Designing a minibinder against an Antarctobacter metallopeptidase

The target is a metallopeptidase family protein from Antarctobacter sp., or possibly one domain of it.

Target sequence: MTDVARFYDIAERTIAGFPDPFRAAARAVLLRIVDWPPDTILKDMQIANPLDLTGLYDGVPMTEKSFADPAPFPDTVWLFREPILNEWRDRGDIELDDLIAHVTVHEFAHHFGWSDDDIATIDRWWE

Starting binder, a helical protein of 77 residues: SFEETMKFFEKVKEKTMKILKEAKEKGEDLDEVWDDLLEKMMKILNSLESKGMEQESAQFLSVMFKIYLLALSLKRQ

The target's site includes a hydrophobic patch around F18, P19, P21, F22 and F112, flanked by M62 and T63 and by the stretch from W114 to W125. The binder meets it mainly through helix 3, with help from helix 2. All structures and binding outcomes here are computed, not measured. Each round makes substitutions in the template, the best design so far, and is compared with it.

1. Problem: Would K66L/L69A make a stronger or weaker binder? Solution: Weaker, by prediction. In helix 3, L66 lies against target W114 and I122 as the lysine does, but alanine gives up L69's light contact with target V105, A109 and I122. Binder Q59 also loses its hydrogen bond to the target's T63 backbone. Either substitution could be responsible, and neither is kept.

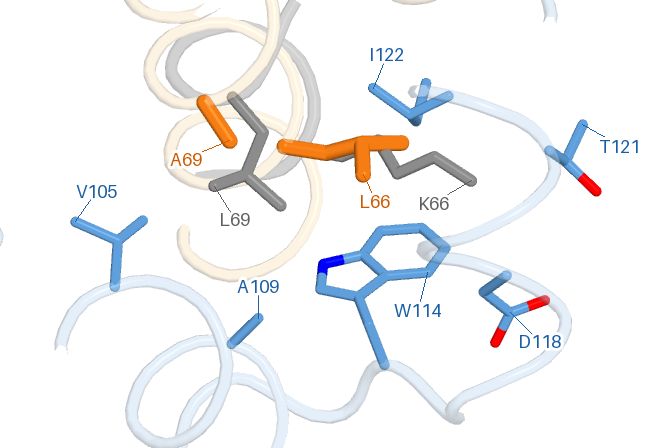
K66L/L69A near target V105, A109, W114 and I122, with old side chains gray, new ones orange and target residues blue. The close-ups each come from a single predicted structure, whose polar contacts are dashed; the text counts only contacts that most of the models share.

2. Problem: Does L38H/L61I weaken binding? Solution: No, it is predicted to strengthen it. In helix 2, L38 only grazes target P19 and P21, whereas H38 rests on P19 and hydrogen-bonds to the D20 backbone. In helix 3, I61 keeps leucine's partners, target P21, F22, M62 and F112. The new bond is a plausible cause, though the substitutions arrive together. Both enter the template.

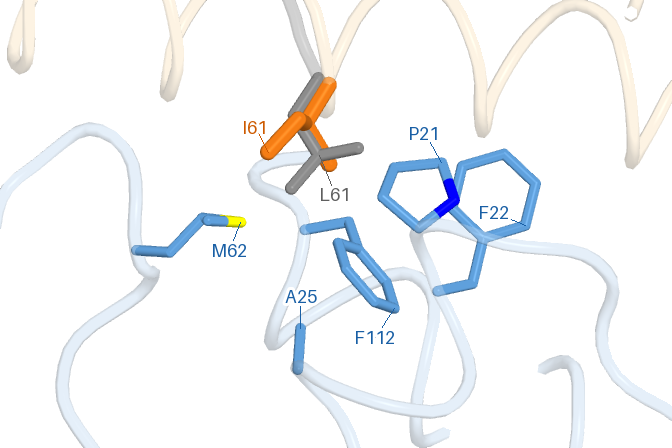
L61I beside target P21, F22, M62 and F112.

3. Problem: Is binding better after I61L/R76E? Solution: No, it is modelled as worse. L61 touches the same target residues as isoleucine. Near the end of helix 3, E76 trades arginine's packing against target W125 for a hydrogen bond to target H102. That may be a poor exchange, but the leucine could also contribute. The template stands.

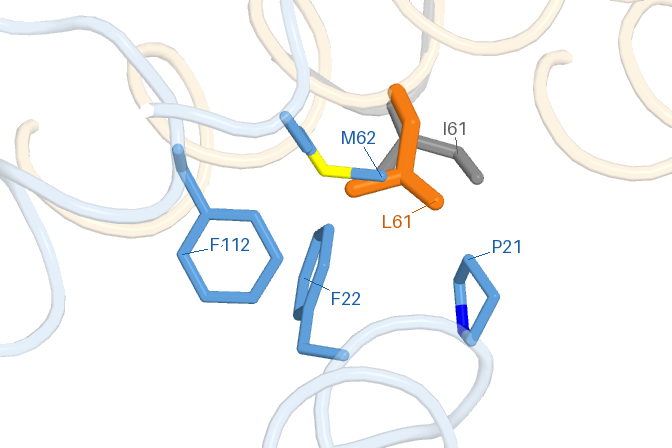
I61L among target P21, F22, M62 and F112.

4. Problem: Keep or toss I61L/V63L? Solution: Toss; predicted binding worsens greatly. Binder position 61 retains its partners, and position 63 only brushes target W114, whether valine or leucine. The contacts do not explain so large a drop.

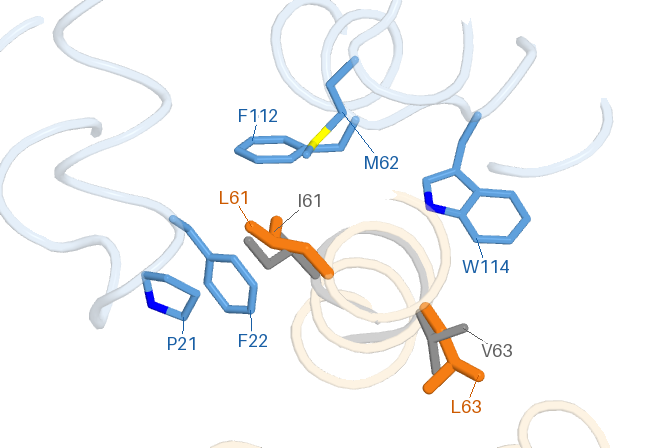
I61L/V63L with target P21, F22, M62, F112 and W114.

5. Problem: Is L48F positive, negative or null for affinity? Solution: Null, most likely, as computed. Neither side chain at this helix 2 position makes lasting contact with the target, so the ring has no evident partner. The template keeps leucine.

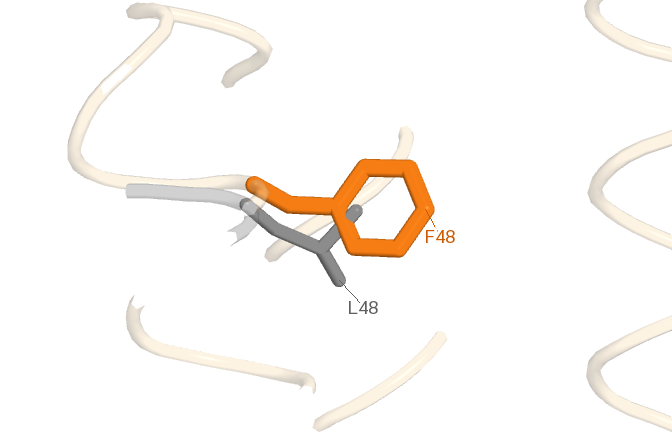
L48F, with no target residue near enough to draw.

6. Problem: If S62L is made, is the binder stronger or weaker? Solution: Much weaker, in the prediction. Binder S62 hydrogen-bonds to the target's F112 backbone and to W114, which its own backbone also engages. Leucine touches target T63, G113 and W114 but forms none of these bonds, and binder K66 and L70 lose contact with target I122. This spot appears to need a small polar residue, and serine stays.

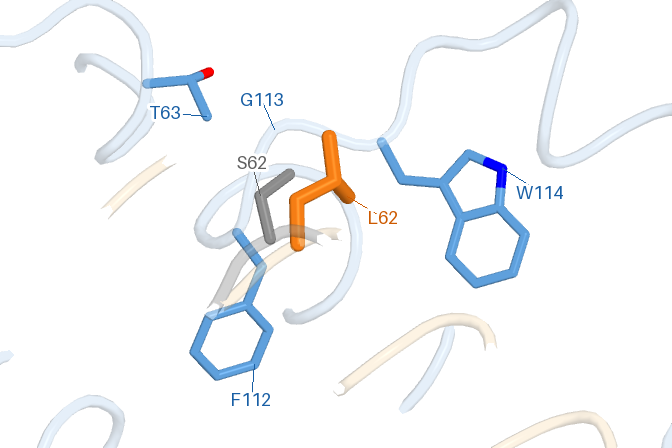
S62L next to target T63, F112, G113 and W114.

7. Problem: Might L70I make this a weaker binder? Solution: Not weaker, just equivalent by prediction. Both isomers sit against target I122 from helix 3, suggesting that this hydrophobic contact tolerates either branching pattern. L70 remains.

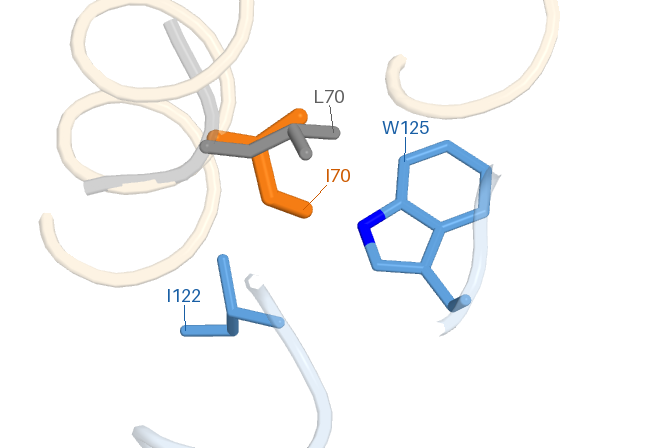
L70I near target I122 and W125.

8. Problem: Does F65I/L69Y improve binding, or not? Solution: It does not; the computed result is far worse. In the template, F65 nestles among target F22, F108, A109 and F112, and L69 meets I122. The variant cannot be placed reliably on the target, so its contacts are unknown. Losing the central ring or crowding in a tyrosine could each disturb the fit. Both are discarded.

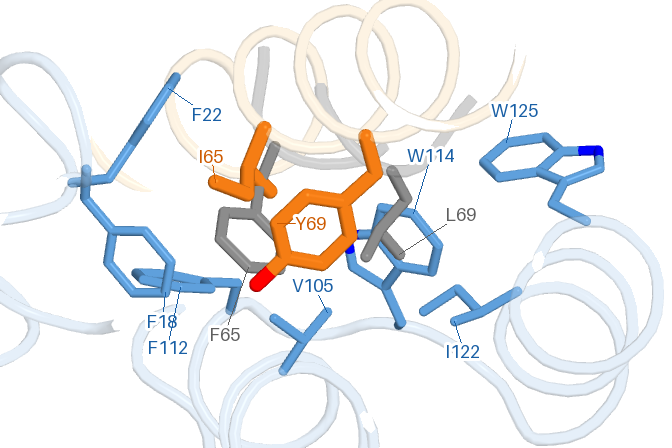
F65I/L69Y with target F18, F22, V105, F112, W114 and I122.

9. Problem: Should we keep or toss I61L/L69I? Solution: Toss; modelled binding worsens. L61 again keeps the same partners, while binder position 69 shifts from target I122 to V105 and W114. Binder S62 loses its hydrogen bonds to W114, and binder L70 leaves I122. Isoleucine's branch near the backbone may unsettle this packing, although it is not tested alone.

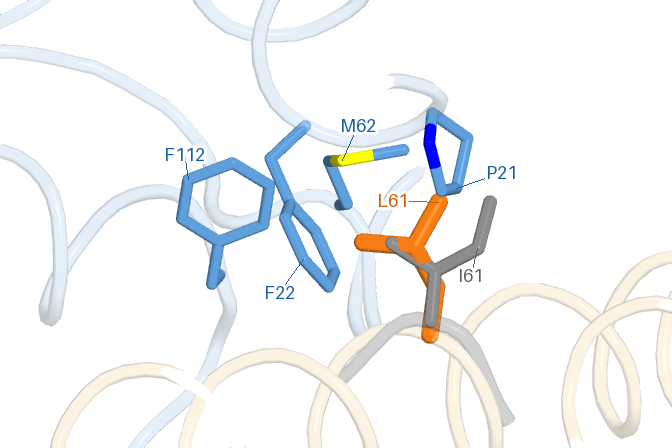
I61L facing target P21, F22, M62 and F112.

10. Problem: How would you rate K66R/L69I for affinity? Solution: Most likely negative, by computation. R66 keeps target W114 and gains a salt bridge to target D118, but leaves I122, and I69 also moves from I122 to W114. The binder's S62 bonds to W114 and L70 contact with I122 vanish as in round 9, which casts suspicion on the shared L69I. Neither substitution is kept.

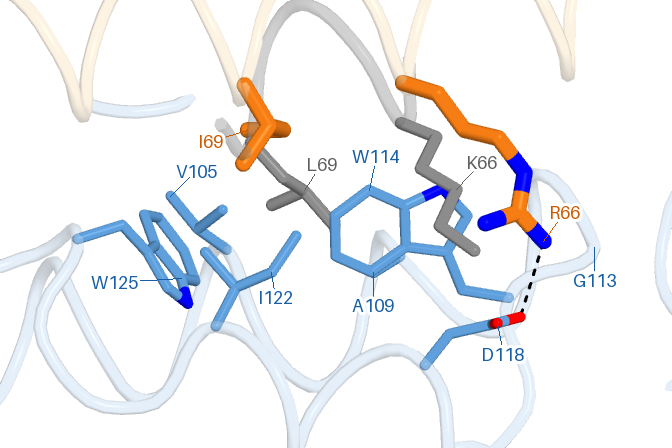
K66R/L69I around target W114, D118 and I122.

11. Problem: Would you call the binder stronger or weaker with R76H? Solution: Neither; predicted binding is comparable. Histidine lies against target W125 as arginine does, so a ring seems an adequate replacement. The template is unchanged.

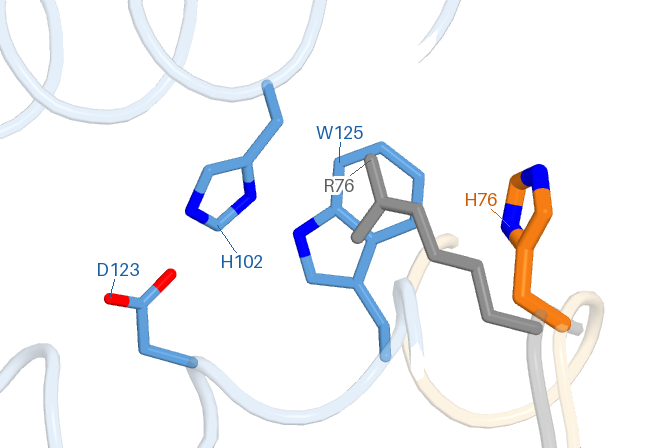
R76H near target H102, D123 and W125.

12. Problem: Can you tell whether R76K weakens binding? Solution: It is expected to be equivalent. Lysine also preserves the contact with target W125. That contact, absent with glutamate, may matter more than which residue supplies it. Arginine stays.

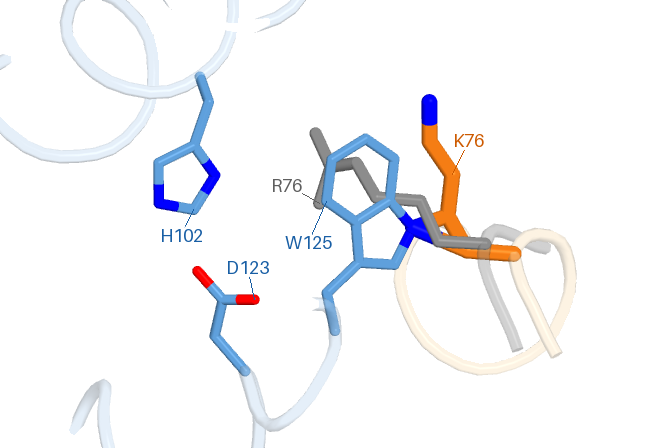
R76K alongside target H102, D123 and W125.

13. Problem: Is binding better after H38E? Solution: No, it is predicted to be far worse. Glutamate loses both the packing against target P19 and the hydrogen bond to the D20 backbone, and only skims D20. It has no ring to lay on the proline, and its charge may repel the aspartate. This lone substitution shows that position 38 matters in the model, and histidine remains.

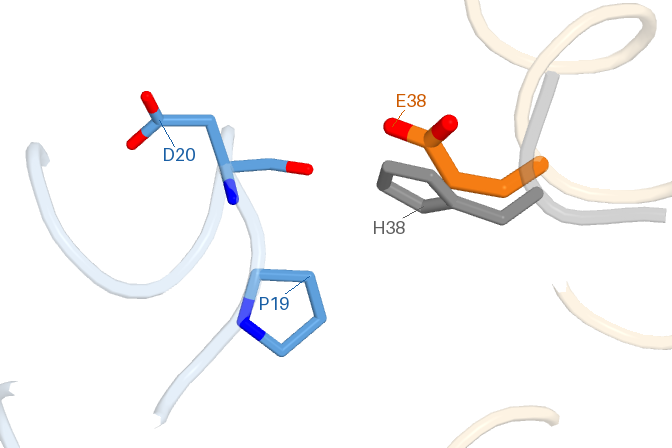
H38E beside target P19 and D20.

14. Problem: Is M64L/K66E one to keep or to toss? Solution: Toss; computed binding falls sharply. In helix 3, L64 retains methionine's contacts with target P21 and F22. E66 still touches target W114, but both it and binder L70 lose target I122. A negative charge near target D118 is a plausible cause, though M64L cannot be cleared.

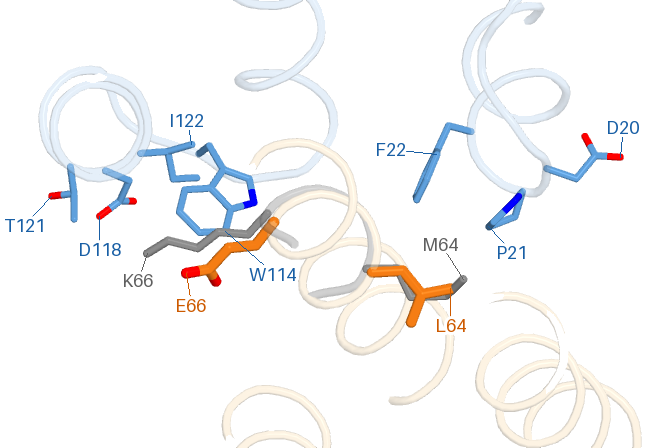
M64L/K66E with target P21, F22, W114, D118 and I122.

15. Problem: Do you rate H38Y positive, negative or null for affinity? Solution: Probably null, as modelled. Tyrosine keeps the contact with target P19 and the bond to the D20 backbone, and also leans on D20. With round 13, this suggests that a ring able to donate a hydrogen bond suits the position. The template retains histidine.

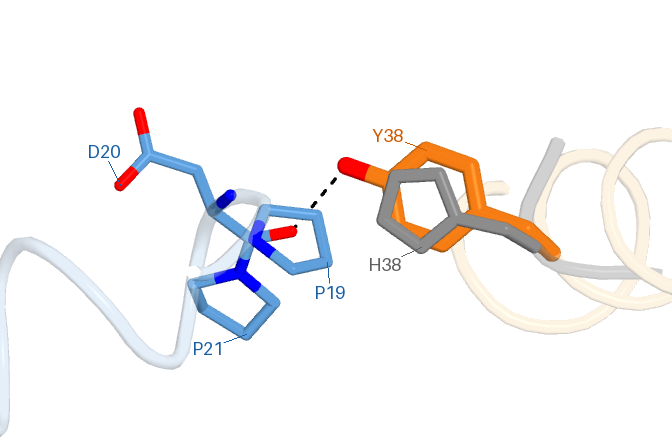
H38Y by target P19, D20 and P21.

16. Problem: Would K66F leave the binder stronger or weaker? Solution: Stronger, by prediction. Phenylalanine keeps target W114 and I122 and adds contact with D118, while binder R76 gains a salt bridge to target D123. A broad ring probably covers this surface better than a flexible lysine. The leucine, arginine and glutamate tried here all came with other substitutions, so their own effects remain uncertain. F66 joins the template.

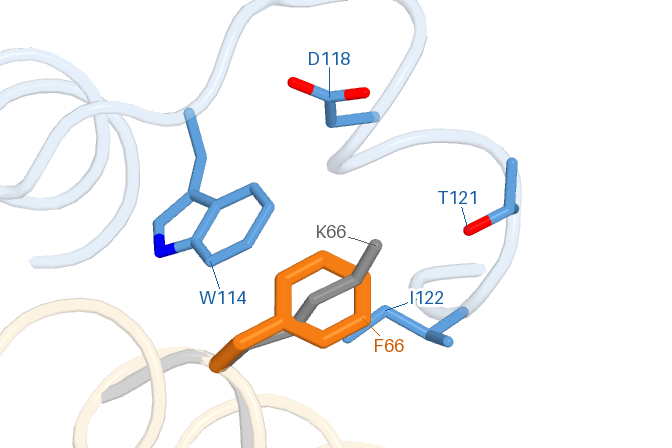
K66F against target W114, D118, T121 and I122.

The best design carries L38H/L61I/K66F. It is predicted to bind far better than the starting binder, with a confidently modelled interface.

Final sequence: SFEETMKFFEKVKEKTMKILKEAKEKGEDLDEVWDDLHEKMMKILNSLESKGMEQESAQFISVMFFIYLLALSLKRQ

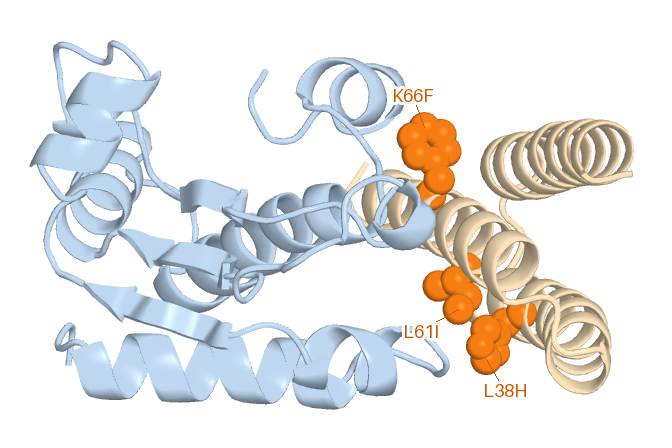
The whole final complex, with the target pale blue, the binder pale orange and the side chains that differ from the start as orange spheres.

What does this target want? The predictions favor a hydrophobic face on binder helix 3, with I61, M64, F65 and Y68 covering the target patch around F18, P21, F22 and F112. They favor a phenylalanine at binder position 66 across target W114 and I122, and leucine or isoleucine at 70 against I122.

Polar contacts frame that face. Binder position 62 is best left as serine, bonding to target F112 and W114, while binder Q59 bonds to the target's T63 backbone. Binder position 38 suits histidine or tyrosine, resting on target P19 and bonding to the D20 backbone. Position 76 accepts arginine, lysine or histidine against target W125.

The predictions argue against glutamate at binder position 38 and leucine at 62. With less certainty, since these were tried only in combination, they also discourage glutamate at 66 or 76, leucine at 61 or 63, and replacing F65 or L69.